# Side-chain edits in a minibinder against a Hungatella MBG domain-containing protein

Target, an MBG domain-containing protein from Hungatella (possibly a single domain): DLVSSGAVVKEGDLGKVSYVRAAGDENKNNVGDEISLTAEYAKNPNYTVEILPGTLTITEAEGNRVSAEGREVTYDGNTYGLTSASAEKEGSKLLYSTNGTEYSETAPTFTEAGTHTVYVKATNPNYKETEAVSAAVVIRPRNVTITVNSASKTYGTKDPEFTGNYDDLVSSGAVVKEGDLGKVSYVRAAGDENKN

Starting minibinder: MVTKYKNQLGLINAEILANLAKAGKAAKALIEAPPGDLKRMLYLIAEYESHMNRVGELMRQFAETLRKLKEAIREAARRQQ

Here is the predicted structure of the unmutated complex.
Amino acid sequence: DLVSSGAVVKEGDLGKVSYVRAAGDENKNNVGDEISLTAEYAKNPNYTVEILPGTLTITEAEGNRVSAEGREVTYDGNTYGLTSASAEKEGSKLLYSTNGTEYSETAPTFTEAGTHTVYVKATNPNYKETEAVSAAVVIRPRNVTITVNSASKTYGTKDPEFTGNYDDLVSSGAVVKEGDLGKVSYVRAAGDENKN
Amino acid sequence: MVTKYKNQLGLINAEILANLAKAGKAAKALIEAPPGDLKRMLYLIAEYESHMNRVGELMRQFAETLRKLKEAIREAARRQQ
């Protein structure tokens, strides 16, 4: 206390002392801003006043939240990603991961059948980073029925060329890409190779 | 609202780029295919069309999201007056 020490001879000699942001720092409101604090007081010619300035530190706020929405489609050879993702607080940036540990600003996308889990979190200059949430991009396998045509032969003769509907499945789009099932051939079932 | 729509554009853009890359591969394969392999060329055309149909859907979604972003920006600017 300056009065108790005798540095201020009378209570009120420097008026009502108040502590404020330094001039030029009035509008700094972001985490990491450098803000000086000073004192305001009444000038008194009986004193020479030196102010040792203070600082104000702005720390990250709580309460940002992130959400993500997946989807489910049947394999069609196209590429799919999350239906939506967002953070509540303006200025947030989303980060994505397929493994929960390595995050990227680029949203992942998928083509192959499977359940593809995507982890999403948000960063913001003035808010603590969110915990990750997850959503799934589910790409279901496509059901395909291959029909093998019946055939006949006379005992002791060479097998005819066996046939089926694979080319029709490709032409109709039931098999999405040429070659997705490799080279399809029609043969005797295992165990029937030597029946004549 | 502004951040919401920007984030949505990012998701849509990632899908557009991925599907365009697949369309480009199909187009390249079609251009390089021997002209006598008519069945293969038809299949490559269908593949290209499928990827480009998806891109078309995504571009419509991008345009709608962009419209919402423009309105959100205009609303934010009005509130700053």

All structures and binding outcomes here are computed predictions, with no laboratory measurement behind them.

1. The first mutant carried Ala18→Glu in the binder's first helix, where alanine rested against target Thr79. Due to this edit, the predicted interaction was undermined. Glutamate still touched Thr79, but binder Lys22 rearranged its contacts, and binder Glu47 lost its salt bridge to target Lys177. A longer, charged side chain may have shifted the binder's seating. The starting design remained the running best.

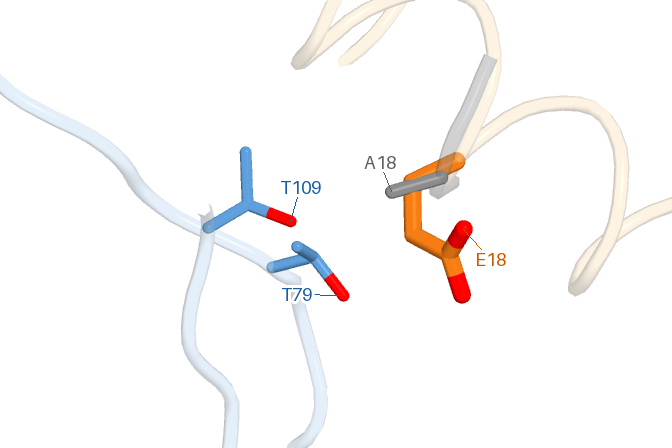
Ala18→Glu beside target Thr79 and Thr109, with the old side chain gray, the new one orange and target residues blue. Only one of the repeated predictions is pictured each time, with dashes for its possible hydrogen bonds; the description keeps to bonds found in a majority of the models.

2. Lys25→Glu reversed the charge of a first-helix residue that had no steady target contact. Carrying this edit, the modelled complex appeared about as stable as the running best. Glutamate made no lasting contact either, which probably explained the indifference to charge. The edit was not kept.

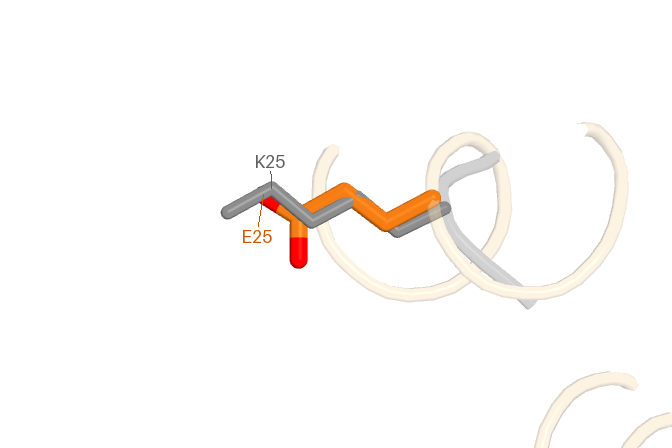
Lys25→Glu, with no target residue near enough to be drawn.

3. Leu11→Ile was paired with Ala18→Ile. Leucine had packed against target Leu82, Ser84, Ala85 and Tyr96, and alanine against Thr79. When both edits were introduced into the running best, predicted binding declined sharply, and they were dropped. The binder could not be placed reliably. Isoleucine branches close to the backbone and might have crowded either site, but this mutant could not show which.

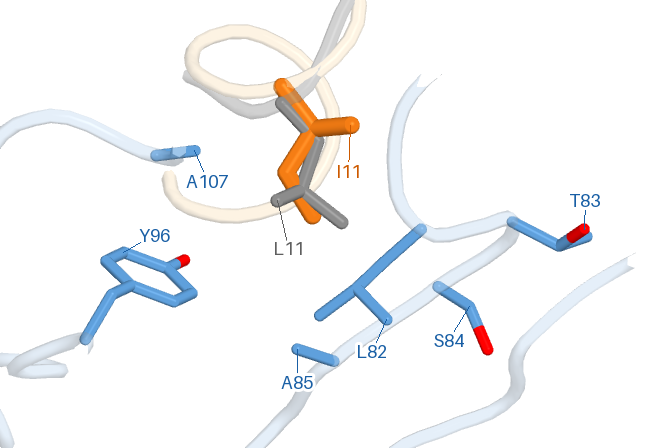
Leu11→Ile overlaid on the earlier design's pose, near target Leu82, Ser84, Ala85 and Tyr96.

4. This mutant combined Leu11→Arg, Ala14→Gly and Asn19→Tyr. Leu11 occupied the patch around target Ala85, Ala14 touched target Ala107, and Asn19 hydrogen-bonded to the backbone of target Thr79. Due to these edits, the computed interaction was severely undermined, and none was kept. No dependable binding geometry emerged. Charge in a partly nonpolar patch, a helix loosened by glycine and a lost hydrogen bond were all plausible causes.

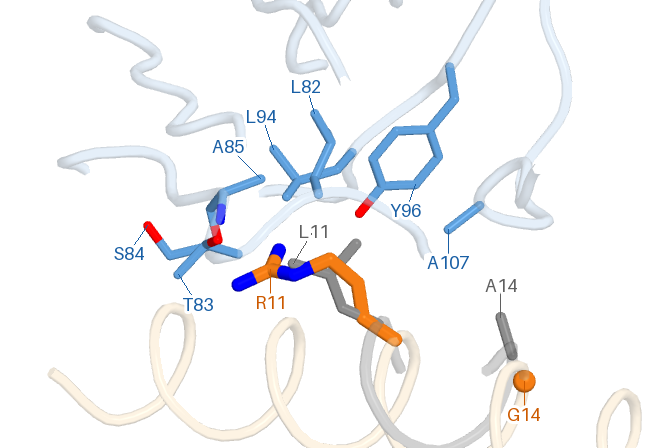
Leu11→Arg and Ala14→Gly overlaid on the earlier design's pose, near target Leu82, Ala85, Tyr96 and Ala107.

5. Gln8→Tyr was combined with Tyr43→Ala in the second helix. Gln8 had hydrogen-bonded to the backbone of target Thr83 and touched Ser84, while Tyr43 lay against target Val170 and Glu178. Carrying both edits, the predicted complex appeared about as stable as the running best, which was retained. Tyr8 kept only the Ser84 contact, and Ala43 merely grazed target Leu169 and Val170. Neither original side chain seemed essential, although opposing effects could have cancelled.

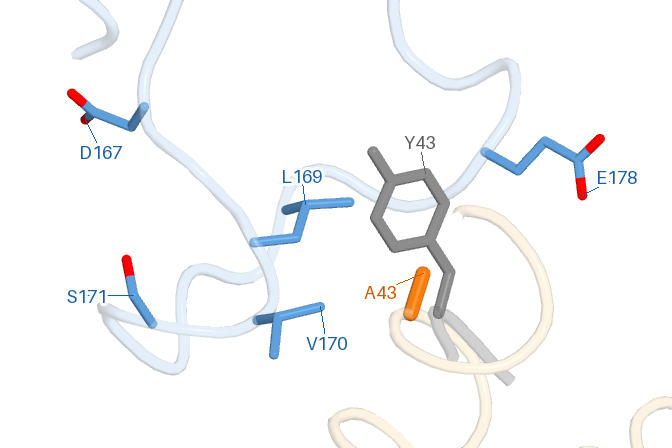
Tyr43→Ala near target Leu169, Val170 and Glu178.

6. Asn19→Tyr, Arg40→Tyr and Tyr43→Met came together. Asn19 bonded to target Thr79, Arg40 formed a salt bridge with target Glu178, and Tyr43 packed beside that glutamate. When these edits were introduced, predicted binding declined steeply, and they were discarded. The mutant's position on the target was uncertain. Giving up polar anchors on both helices may have been responsible.

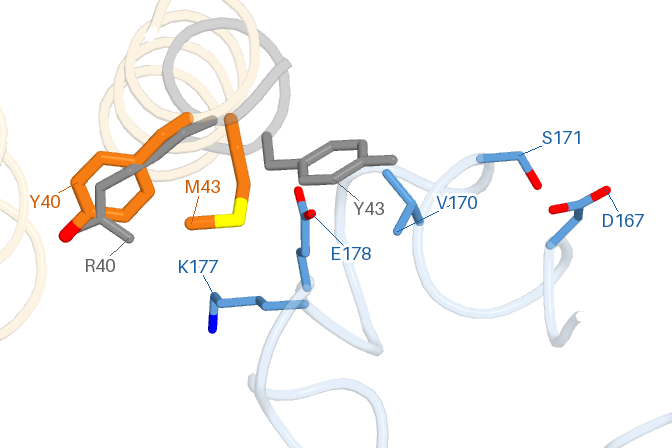
Tyr43→Met and Arg40→Tyr near target Asp167, Val170 and Glu178.

7. Thr3→Lys accompanied Arg40→Asn. At the start of the first helix, Thr3 hydrogen-bonded to target Glu90 and the Gly91 backbone and touched Ser92; Arg40 paired with target Glu178. Due to the two edits, the modelled interaction was greatly undermined, and neither was kept. No reliable pose was found. Lysine probably could not mimic threonine's short-reach bonding, and neutral asparagine could not form a salt bridge, so either might have been costly.

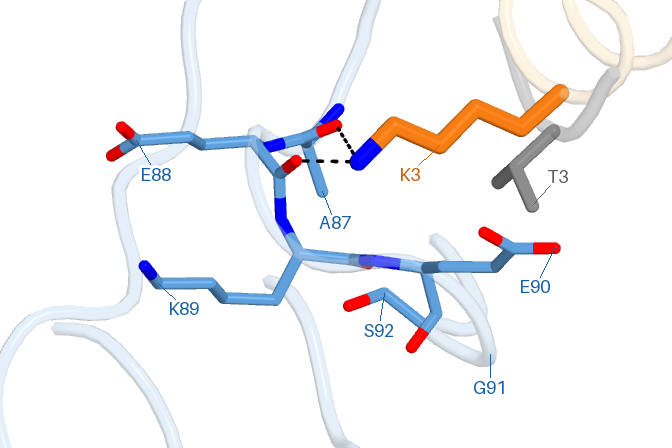
Thr3→Lys beside target Glu90, Gly91 and Ser92.

8. Ala18→Leu alone enlarged the side chain facing target Thr79. Carrying this edit, the predicted complex appeared far less stable than the running best, which stood. The binder had no convincing placement. Since glutamate had also fared worse here, the likely problem was limited room, whether the added atoms were polar or nonpolar.

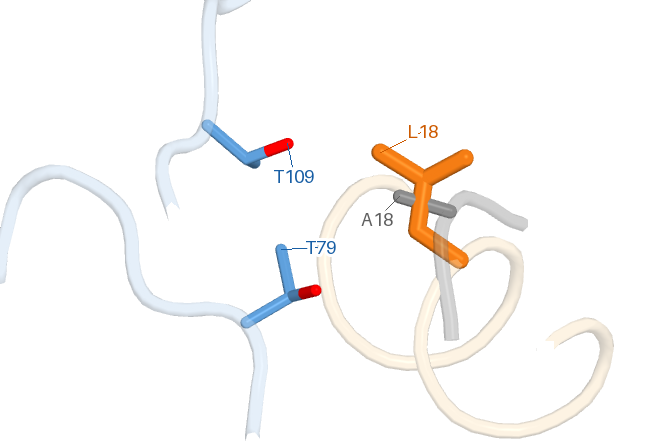
Ala18→Leu beside target Thr79 and Thr109.

9. Asn19→Tyr was tried with Tyr43→His, changing the residue bonded to target Thr79 and the ring lying against target Val170 and Glu178. When the pair was introduced, computed binding declined heavily, and it was set aside. The pose was again unresolved. Suspicion fell on Asn19→Tyr, shared with mutants 4 and 6, although it had not been tested alone.

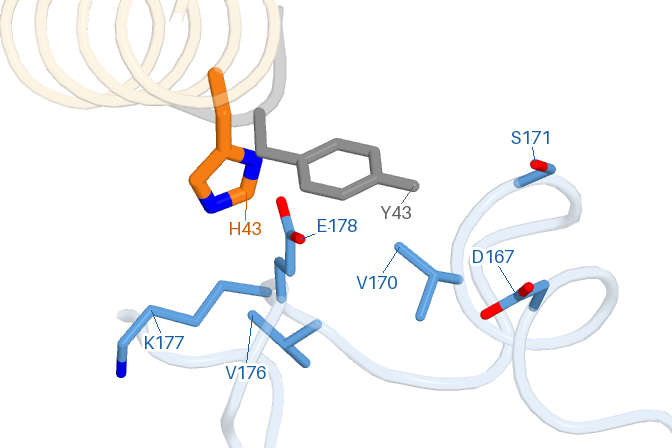
Tyr43→His near target Val170, Lys177 and Glu178.

10. Leu11→Ile was made by itself, at the position touching target Leu82, Ser84, Ala85 and Tyr96. Due to this edit, the predicted interaction was reinforced, and the mutant became the running best. Isoleucine packed against Ser84 and Ala85. Its shape may have suited the strand surface, though the contacts did not explain the gain. The result pointed to Ala18→Ile as the liability in mutant 3.

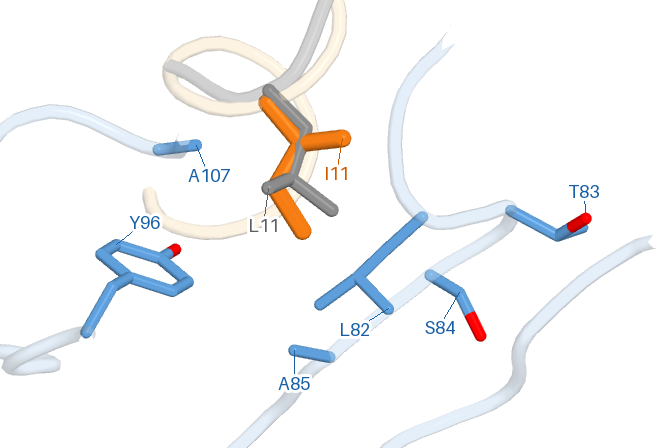
Leu11→Ile near target Leu82, Ser84, Ala85 and Tyr96.

11. Gln8→Glu and Tyr43→Arg were added to the Ile11 design. Gln8 bonded to the backbone of target Thr83; Tyr43 now hydrogen-bonded to target Asp168 and also touched Leu169, Val170, Lys177 and Glu178. Carrying these edits, the modelled complex appeared much less stable than the running best, and both were dropped. No trustworthy arrangement emerged. Mutant 5 had tolerated losing both original side chains, so one of the new charges may have been the difficulty.

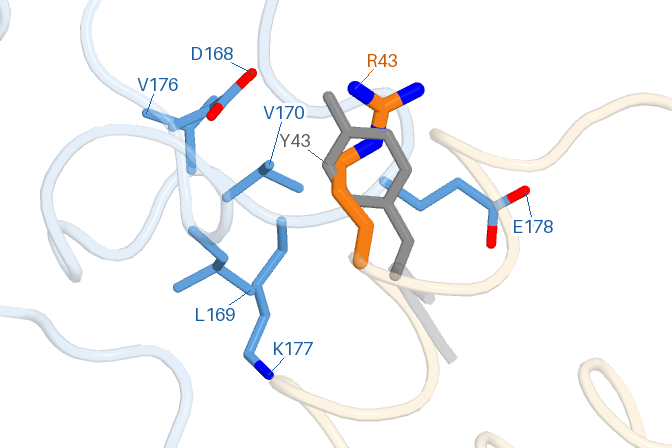
Tyr43→Arg near target Asp168, Leu169, Val170, Lys177 and Glu178.

12. Ala14→Pro was paired with Glu47→Asp. Ala14 touched target Ala107, and Glu47 formed a salt bridge with target Lys177. When these edits were introduced, predicted binding improved, and both entered the running best. Pro14 touched target Thr106, and the shorter Asp47 preserved the salt bridge. Binder Asn7 and Ile11 gained contacts with target Ser86 and Leu82, respectively. Proline usually strains a helix, so a small change in seating may have helped, but neither edit could be credited alone.

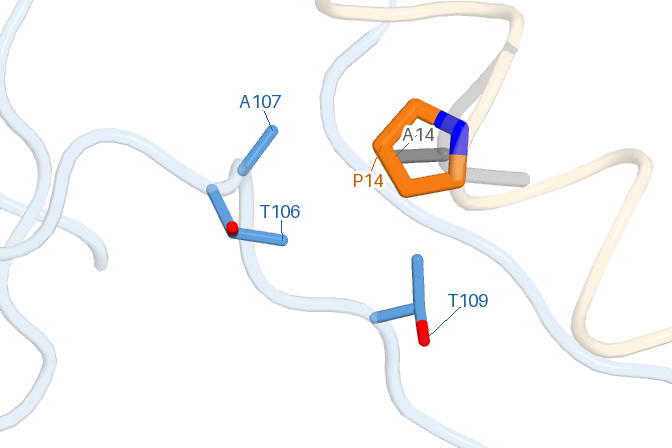
Ala14→Pro near target Thr106, Ala107 and Thr109.

13. This mutant carried Lys22→Arg, Tyr43→Arg and His51→Arg. Lys22 had touched target Thr111, Tyr43 lay on target Leu169 and Val170, and His51 hydrogen-bonded to target Asn78. Due to these edits, the computed interaction was strongly undermined, and none was retained. Arg43 paired with target Glu178, and Arg51 bonded to the target loop from Asp76 to Asn78. However, Arg22 approached the like-charged target Lys177, binder Asp47 lost its bridge to that lysine, and binder Ser50 lost its bond to Asn78. Repulsion and displaced contacts probably outweighed the additions.

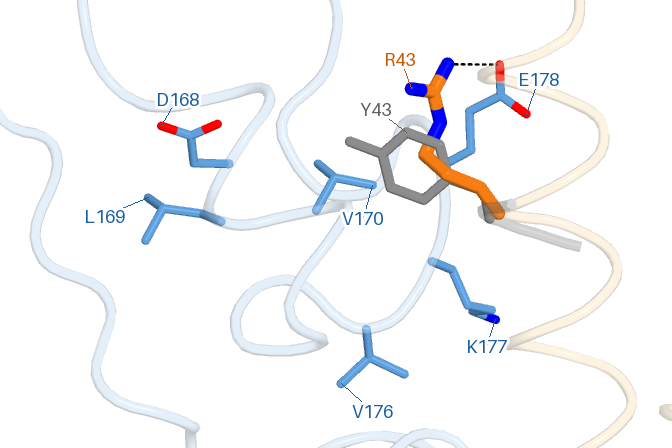
Tyr43→Arg near target Leu169, Val170, Lys177 and Glu178.

14. Glu15→His, Asn19→Lys and Arg54→Asn were combined. Glu15 formed a salt bridge with target Arg71 and bonded to the Gly81 backbone, and Asn19 bonded to target Thr79. Arg54 packed on target Asn78 and Tyr80, close to the like-charged Arg71. Carrying these edits, the predicted complex appeared far less stable than the running best, which was unchanged. The binder could not be positioned with confidence. Any relief of repulsion was probably outweighed by disrupting the bonds and packing along this loop.

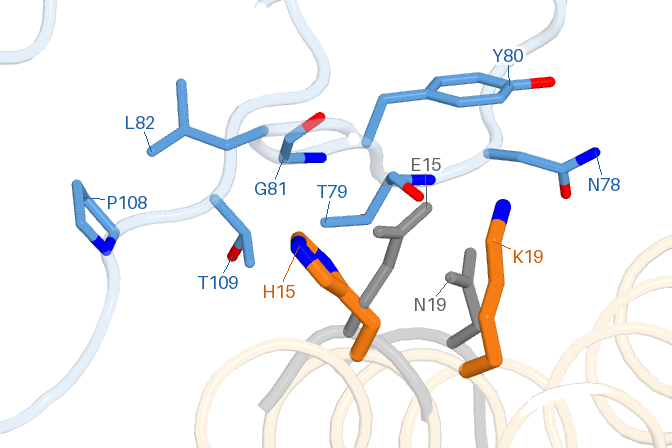
Glu15→His and Asn19→Lys overlaid on the earlier design's pose, near target Thr79, Tyr80 and Gly81.

15. Lys4→Asn, Asn7→Leu and Tyr43→Arg came together. Lys4 had no steady contact, Asn7 touched target Ser86 and Leu94, and Tyr43 lay on target Leu169 and Val170. When these edits were introduced, predicted binding improved, and all were kept. Asn4 touched Ser86 and hydrogen-bonded to the backbone of target Ala87, while Leu7 gave Leu94 a nonpolar partner. Arg43 formed salt bridges with target Asp167 and Glu178 and bonded to the Val176 backbone. Each change plausibly contributed, but Arg43 had also appeared in mutants 11 and 13, so its value may have depended on the accompanying edits.

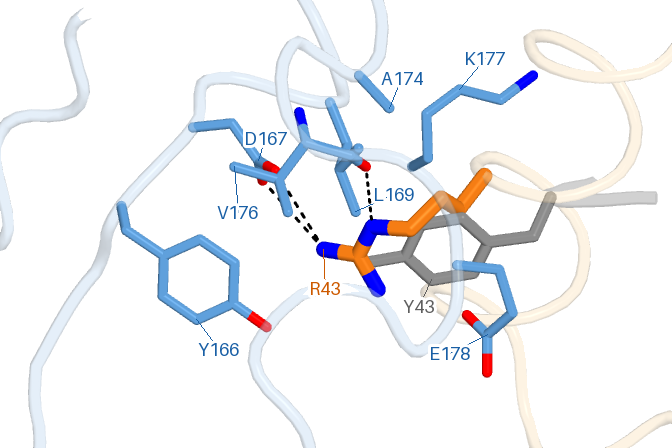
Tyr43→Arg near target Asp167, Leu169, Val176 and Glu178.

Mutant 15 was the overall best, with predicted binding far better than the starting design's and a confidently modelled interface. It carried Lys4→Asn, Asn7→Leu, Leu11→Ile, Ala14→Pro, Tyr43→Arg and Glu47→Asp.

Final minibinder: MVTNYKLQLGIINPEILANLAKAGKAAKALIEAPPGDLKRMLRLIADYESHMNRVGELMRQFAETLRKLKEAIREAARRQQ

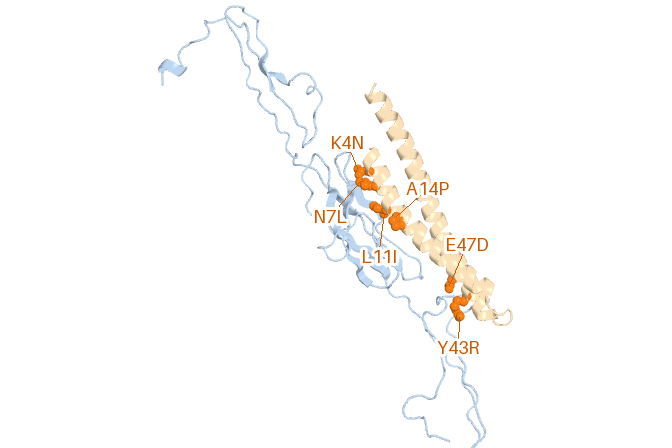
The final complex, with the target pale blue, the binder pale orange and side chains that differ from the start as orange spheres.

On the binder's first helix, the predictions favored nonpolar side chains against the target's strands: Ile11 on Ser84 and Ala85, the only gain traced to a single edit, and Leu7 on Leu94. They favored a small residue at position 18, facing target Thr79. Around these, the best design used binder Thr3 and Asn4 to hydrogen-bond with the target segment from Ala87 to Gly91, Glu15 to pair with target Arg71, and Asn19 to bond with the Thr79 backbone.

On the second helix, the predictions favored complementary charges: binder Arg40 and Arg43 toward the target's acidic Asp167 and Glu178 region, and binder Asp47 toward target Lys177. Binder Ser50 and His51 supplied hydrogen bonds to target Asn78.

The clearest thing to avoid was added bulk at position 18. On evidence from combined edits only, the predictions also disfavored replacing binder Thr3, Glu15, Asn19 or Arg40, placing a charge at position 8 or 11, or bringing binder Arg22 up against target Lys177.